A minibinder against a DUF2199 domain-containing protein

The target was a DUF2199 domain-containing protein from Bacteroidota, possibly a single domain of it. Its site comprised a helix near the C-terminus, a neighboring loop and strand, and both chain ends.

Target sequence: MPLCFGNEYPAYYYAVPPDEREQRIEYGGSWCYVDEEHFFHRGRLTIPIIDYHEDLVFNVWTTISEDNFCLRMDLWEDPNRINQEPYFGWMQTDVPTYGKTISLKTIAIEQELGLIPEIKMIEENHPLTLDQENGITFEKATAIVNEIMKIQHGKS

Starting 65-residue binder: GKSKEEIRLELIEPAAYYLKNNKGFTDKEVEEIKKNKKDYEFAKGIFDKHGVSDFILDIFLQLLN

The two are predicted to dock like this:
């Protein structure tokens, strides 16, 4: 069950002036590019919950190189895409409760057809990377979700 | 500072808001779950109807109890 705190688009999207977005931005359900120069894709960031039967999942955006974006488009309906080497990218979503997460290093790992890539943090020593690598307790997972709900409610 | 009980109570409305605003729960559904907060199967039936995971169900019931 993915949690997506307030970010329907990659962070770079919001840097484009609102009155220029329609002209400069192309997007689909899980991909986006700006000025035919900056490319982004959606992924699932999974944090294992050690003592529970579900995981904590965030829906996030990361950058992708133009070459890898085009490759993903070429392989969009090719079941062999799961054999691709992971795609490097920079985080484009603020993951709530984890401090600064924009521009952290990531890799995107292709999944079977119909699924967005799994995102693995590769930024050393960052709390998000450590939690993803080690897993978190149910107690910590509930604290994270409660904080997200509190933040979202305060925005209303 | 605030006690654990005060913190728990303050988190109920944010969670109820999430269920209504993001998951389509009605005011009546949320109120009925609050009234029947000890009845796991009653709440689970409503959560399953809206496609909301056991994870969020368990969190909401912890806040109510």
């Amino acid at each position: 069950m993915p949690l997506c705190f307030g970010n329907e688009y990659p962070a770079y999207y919001y840097a484009v002036p609102p009155d220029e977005r329609e002209q400069r931005i192309e997007y689909g359900g899980s991909w986006c590019y700006v000025d035919e120069e900056h490319f982004f894709h959606r992924g699932r960031l999974t944090i294992p919950i050690i003592d529970y039967h579900e995981d904590l999942v965030f829906n996030v955006w990361t950058t992708i190189s133009e070459d890898n974006f085009c490759l993903r488009m070429d392989l969009w309906e090719d079941p062999n895409r799961i054999n691709q080497e992971p795609y490097f990218g920079w985080m484009q979503t603020d993951v709530p409760t984890y401090g600064k997460t924009i521009s952290l290093k990531t890799i995107a790992i292709e999944q079977e057809l119909g699924l967005i890539p799994e995102i693995k943090m590769i930024e050393e020593n960052h709390p998000l990377t450590l939690d993803q690598e080690n897993g978190i307790t149910f107690e910590k997972a509930t604290a994270i979700v409660n904080e997200i709900m509190k933040i979202q409610h305060g925005k209303s | 500072g605030k006690s654990k009980e005060e913190i728990r109570l303050e988190l109920i409305e944010p969670a109820a808001y999430y269920l209504k605003n993001n998951k389509g729960f009605t005011d009546k559904e949320v109120e009925e779950i609050k009234k029947n907060k000890k009845d796991y199967e009653f709440a689970k039936g409503i959560f399953d109807k809206h496609g909301v995971s056991d994870f969020i169900l368990d969190i909401f019931l912890q806040l109510l109890n």

All structures and effects came from computational prediction, and none was confirmed by experiment. Each candidate was made from the current lead, initially the starting binder, and compared with it. Substitutions always belong to the binder, and the residues they contact to the target.

The first candidate combined Y18→H and Q62→K. Y18, in binder helix 1, had packed on target M149, while Q62, in helix 4, grazed F138 and T142. The pair was computed to be unfavorable. H18 kept M149 and hydrogen-bonded to Q152, but K62 had no steady contact. A smaller, more polar ring may have covered the methionine less well.

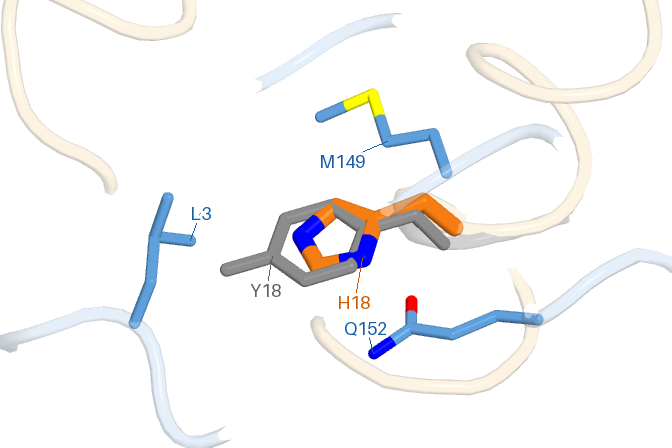
Y18→H near target L3, M149 and Q152, with the old side chain gray, the new one orange and target residues blue. These views use one predicted model apiece and draw its polar contacts as dashes; a bond that most other predictions lack is treated as absent in the text.

Next came Y17→H, N22→Q, D54→H and F55→W. In helix 1, Y17 had rested on target H153 and S156, and N22 brushed Q152. In helix 4, D54 and F55 made backbone hydrogen bonds to Y52, and F55 packed among I49, Y52, F138, A141 and V145. By the model, this candidate was far less likely to bind. It had no reliable pose, perhaps because tryptophan overfilled that hydrophobic pocket.

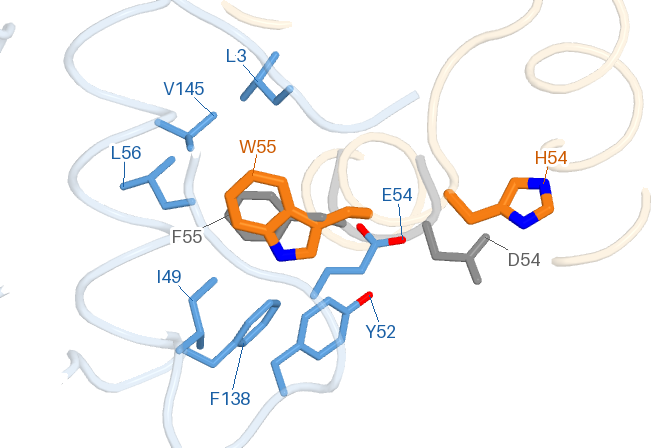
F55→W and D54→H near target I49, Y52, E54 and F138.

A15→V and K23→R altered helix 1 residues that only skimmed target M149 and M1, respectively. The computed effect was strongly unfavorable, and the binder could not be placed with confidence. Such light contacts explained little, though β-branched valine suits a helix less well than alanine.

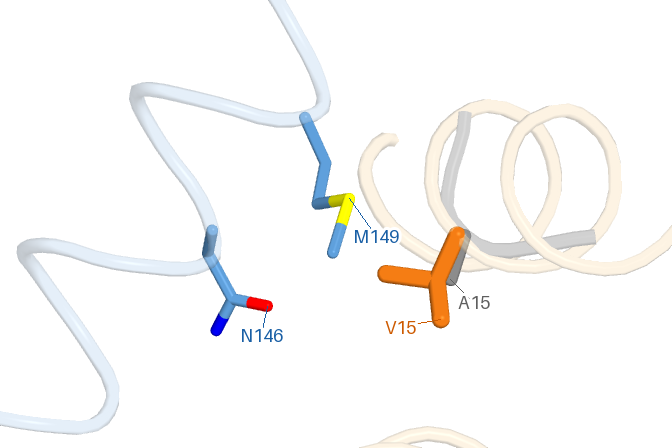
A15→V near target N146 and M149.

K23→R was then paired with L11→I, where the helix 1 leucine had packed on target N146 and K150. The predicted likelihood of binding was essentially unchanged, and the current lead stayed. I11 merely brushed N146, R23 found no steady partner, and the backbone bonds to Y52 disappeared. Binder I59 and Q62 gained packing on F138, and E10 a backbone bond to N146, so gains may have offset losses.

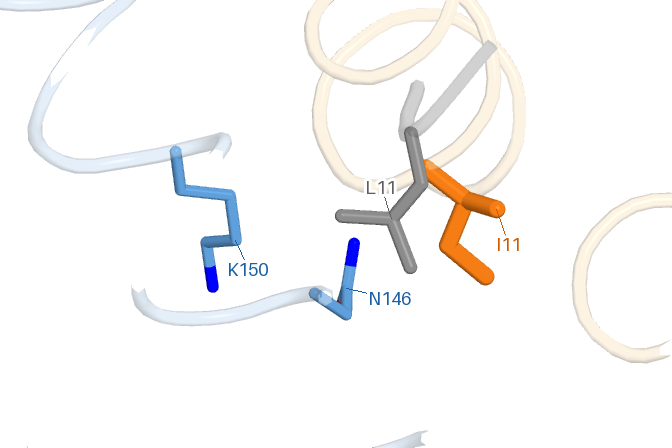
L11→I near target N146 and K150.

L11→D was tried with S53→F, replacing that same leucine and a loop serine that touched target M1 and hydrogen-bonded to E54. Binding became much less likely in the model, which settled on no pose. Aspartate offers little packing surface, and phenylalanine cannot make the serine's side-chain bond.

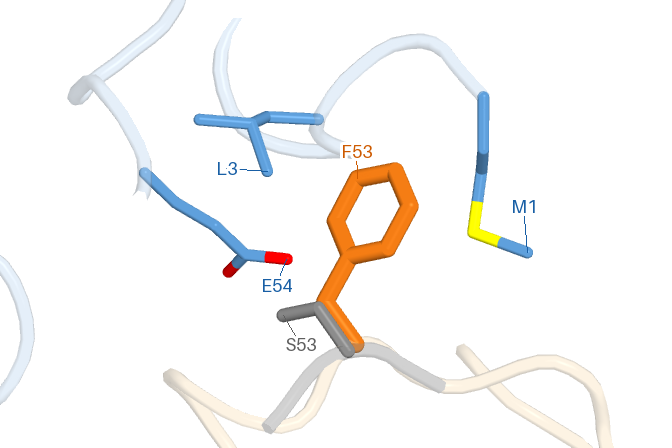
S53→F near target M1, L3 and E54.

Helix 4 received I56→P, D58→I and L63→P. I56 had packed on target M149, D58 hydrogen-bonded to Y52, and L63 grazed N146. The set was computed to be highly unfavorable, with no dependable complex. Proline lacks the amide hydrogen that a helix needs, so two of them probably disrupted this one.

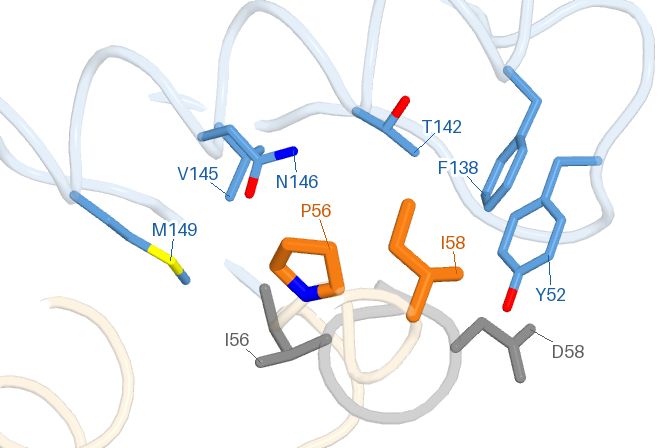
D58→I and I56→P, laid onto the lead's pose, near target Y52, F138 and M149.

Another candidate carried P14→T, S53→N and F55→D. P14, in helix 1, had nestled against target M149, K150 and H153, while S53 bonded to E54 and F55 filled the pocket. It was far less likely to bind, by the model, and its placement was uncertain. A carboxylate among hydrophobic side chains was a plausible cause.

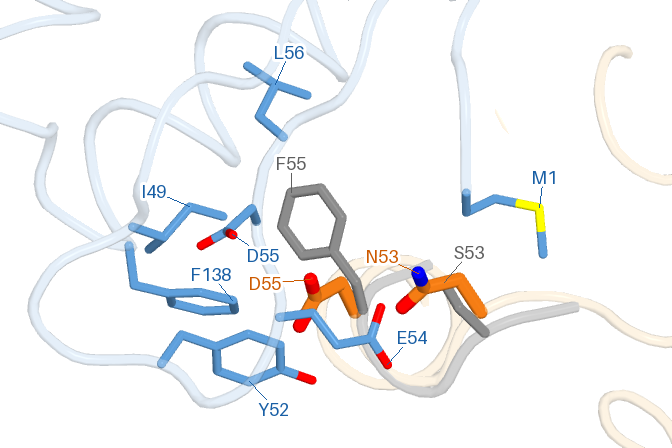
F55→D and S53→N, laid onto the lead's pose, near target I49, Y52, E54 and F138.

Y17→H, Y18→I and N22→R changed the helix 1 face that met target H153, S156, M149 and Q152. The model rated the combination very unfavorable and gave no trustworthy pose. Losing both tyrosines may have left too little surface against the end of the target helix.

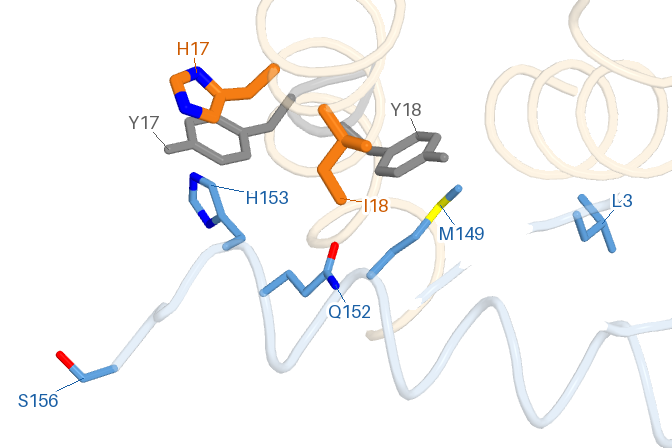
Y18→I and Y17→H near target M149, Q152, H153 and S156.

A15→M, Y18→F, I59→N and L63→V followed. A15 and Y18 had bordered target M149, I59 in helix 4 packed on T142 and V145, and L63 skimmed N146. The predicted chance of binding fell sharply, and no pose was convincing. Polar asparagine seemed a poor partner for V145, although its effect was not isolated.

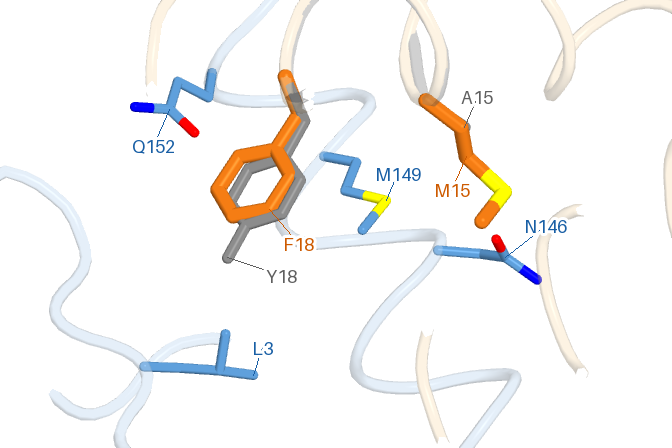
Y18→F and A15→M, laid onto the lead's pose, near target L3, N146, M149 and Q152.

Y18→F returned with E13→D and I56→V. E13, in helix 1, had brushed target H153, and both Y18 and I56 packed on M149. This candidate was less likely to bind, by the model. D13 still brushed H153 and F18 added L3, while V56 traded M149 for L3. These small shifts did not clearly explain the decline.

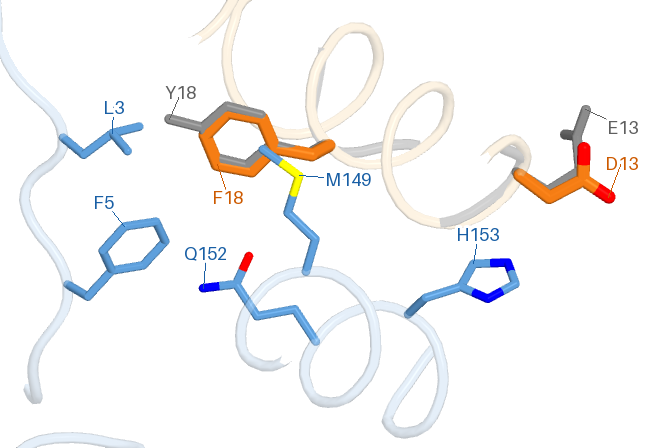
Y18→F and E13→D near target L3, M149 and H153.

P14→L, Y17→Q, N22→T and D58→Y replaced both residues packing on target H153, a light contact with Q152 and a hydrogen-bond partner of Y52. Together they were computed to be strongly unfavorable. With no credible pose, the cause stayed open, though both binder helices had lost native side chains at the interface.

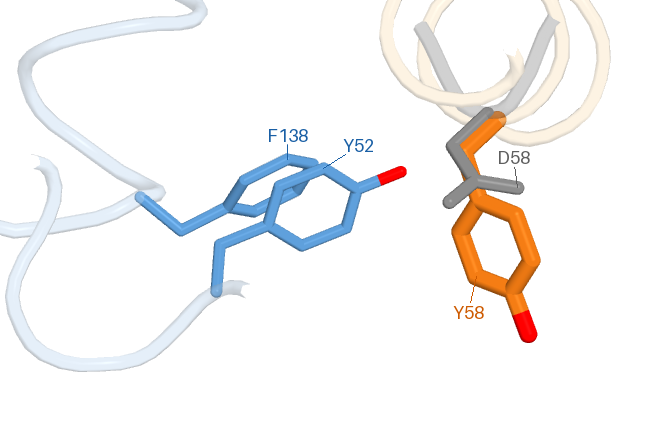
D58→Y, laid onto the lead's pose, near target Y52 and F138.

Y17→Q, Y18→M and F55→I removed the rings lying on target H153, on M149 and in the pocket beside Y52. The model judged binding much less likely and could not position the binder. The combined loss of packing surface may have been too great.

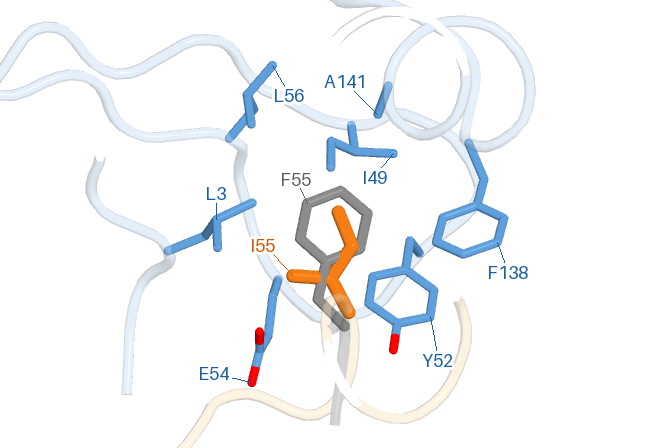
F55→I near target I49, Y52, L56 and F138.

A15→L, Y17→L, F55→Y and D58→N altered contacts with target M149, H153, the pocket and Y52, respectively. The prediction was again very unfavorable, without a well-defined complex. Tyrosine may have pushed a hydroxyl into nonpolar surroundings.

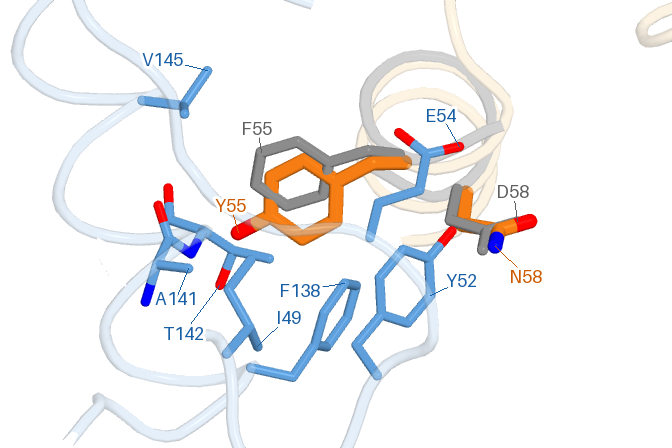
F55→Y and D58→N, laid onto the lead's pose, near target I49, Y52, F138 and V145.

The next candidate joined A15→M, E41→A, F55→L and L63→Q. A15 and L63 had grazed target M149 and N146, F55 occupied the pocket, and E41, in helix 3, had no steady contact. It was more likely to bind, by the model, and became the current lead. M15 packed on M149, which I56 released, and Q63 hydrogen-bonded to N146. L55 packed on I49, Y52, L56 and F138, with backbone bonds to Y52 and E54, while binder D54 gained packing and a hydrogen bond with H53. Compact leucine may have let the target loop draw closer, but no substitution could be credited alone.

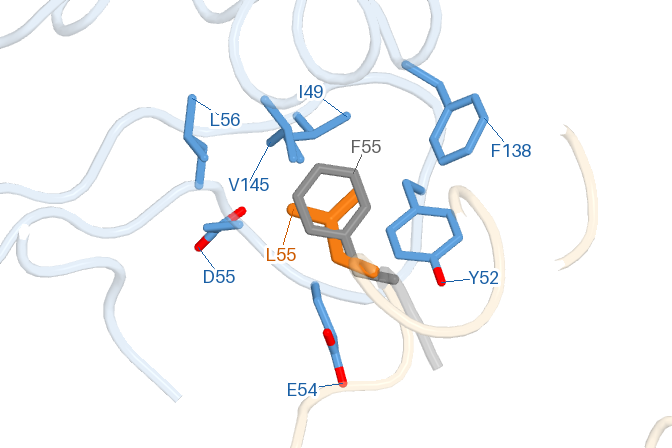
F55→L near target I49, Y52, E54, L56 and F138.

On this background came Y17→F and K23→R, where Y17 packed on target H153 and K23 skimmed M1. The pair was computed to be favorable and was carried forward. F17 reached both H153 and S156, and R23 packed on M1, suggesting fuller coverage of the target's chain ends. R23 had brought no evident gain before, so any benefit probably depended on context.

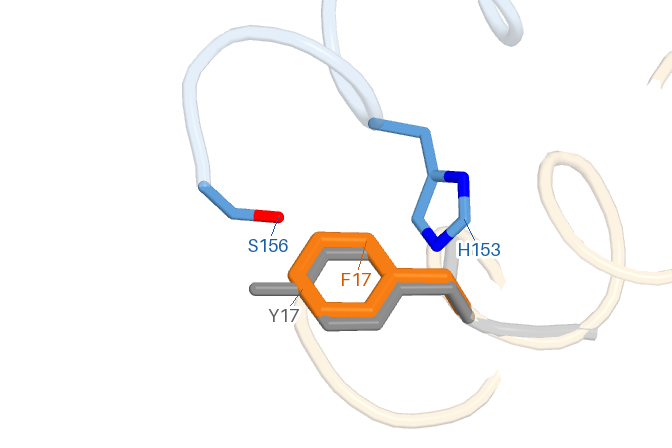
Y17→F near target H153 and S156.

E10→L, E13→K and F17→Y were then tested in helix 1. The glutamates had lightly touched target K150 and H153, and F17 lay on H153 and S156. By the model, binding was far less likely. L10 lost contact, K13 packed on H153, and Y17 kept both partners. Since earlier leads had tolerated tyrosine, the added positive charge near K150 was the likelier cause.

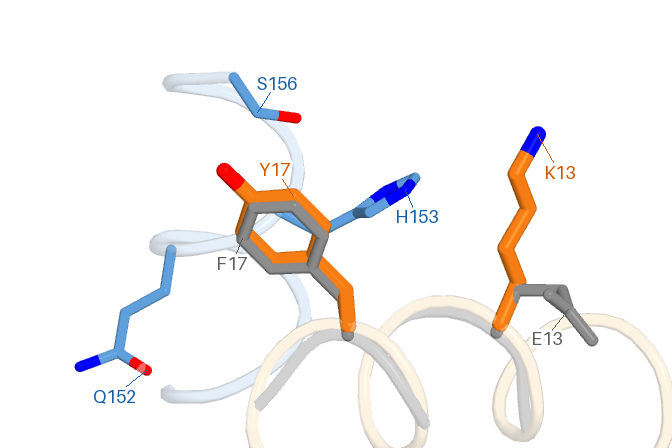
F17→Y and E13→K near target Q152, H153 and S156.

E10→A, N22→F and L55→I replaced the glutamate near target K150, an asparagine now hydrogen-bonded to Q152, and the pocket leucine. The computed result was heavily unfavorable. A10 made no steady contact and F22 only brushed Q152, though binder L11 gained K150. I55 lay on Y52 and E54 but lost I49, L56 and F138, suggesting that its early branch kept it from reaching into the pocket.

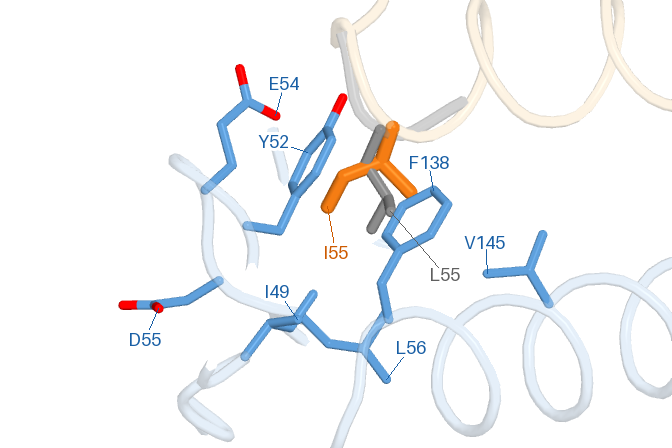
L55→I near target I49, Y52, E54, L56 and F138.

N22→F reappeared with Y40→R and Q62→L. N22 had bonded to target Q152, Y40 in helix 3 had no steady partner, and Q62 grazed F138 and T142. The model found this candidate more likely to bind, making it the current lead. F22 packed on Q152, R40 stayed clear, and L62 just touched T142. Ring packing may have compensated for the lost hydrogen bond, and the previous decline now seemed attributable to binder position 10 or 55.

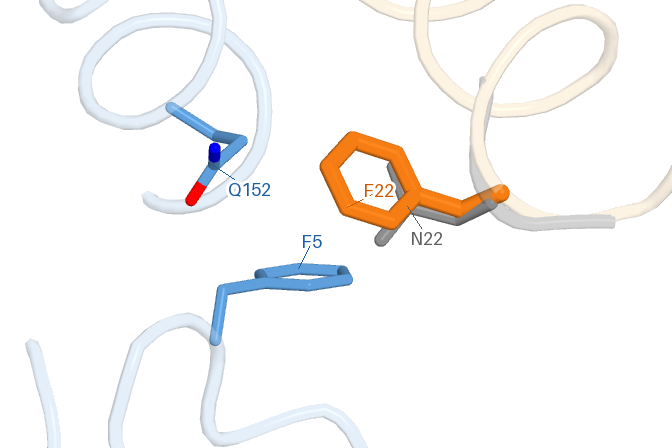
N22→F near target F5 and Q152.

E10→F, D54→E, L55→H and I59→A came next. E10 now formed a salt bridge with target K150, D54 bonded to the Y52–E54 loop, L55 filled the pocket, and I59 covered T142 and V145. The set was computed to be strongly unfavorable, with no reliable pose. Losing an ion pair while weakening two hydrophobic contacts was probably too costly.

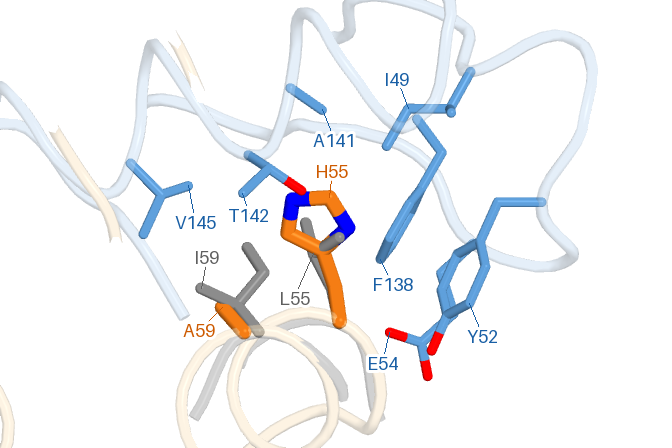
L55→H and I59→A, laid onto the lead's pose, near target I49, Y52, F138, T142 and V145.

The best design overall carried A15→M, Y17→F, N22→F, K23→R, Y40→R, E41→A, F55→L, Q62→L and L63→Q. By the model, it was far more likely to bind than the starting binder, and its interface was confidently predicted.

Final sequence: GKSKEEIRLELIEPMAFYLKNFRGFTDKEVEEIKKNKKDRAFAKGIFDKHGVSDLILDIFLLQLN

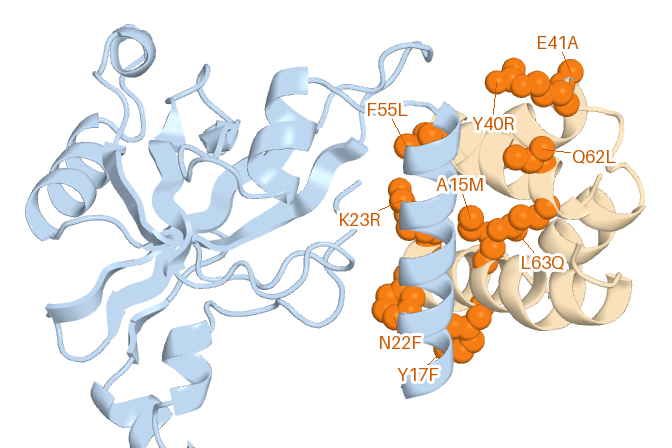
The whole final complex, with the target pale blue, the binder pale orange and side chains that differ from the start as orange spheres.

The predictions favored two helices sharing the interface. On binder helix 4, they favored leucine at 55 in the pocket of target I49, Y52, L56 and F138, isoleucine at 59 over T142 and V145, and hydrogen-bonding side chains at 54, 58 and 63 for H53, Y52 and N146. On helix 1, they favored P14, M15 and Y18 around target M149, phenylalanines at 17 and 22 against H153 and Q152, arginine at 23 beside M1, and glutamate at 10 opposite K150. Although substitutions were always tested in groups, the predictions argued against polar, oversized or β-branched residues at binder position 55, prolines within helix 4, loss of acidic residues near target K150, and replacement of Y18 or I59.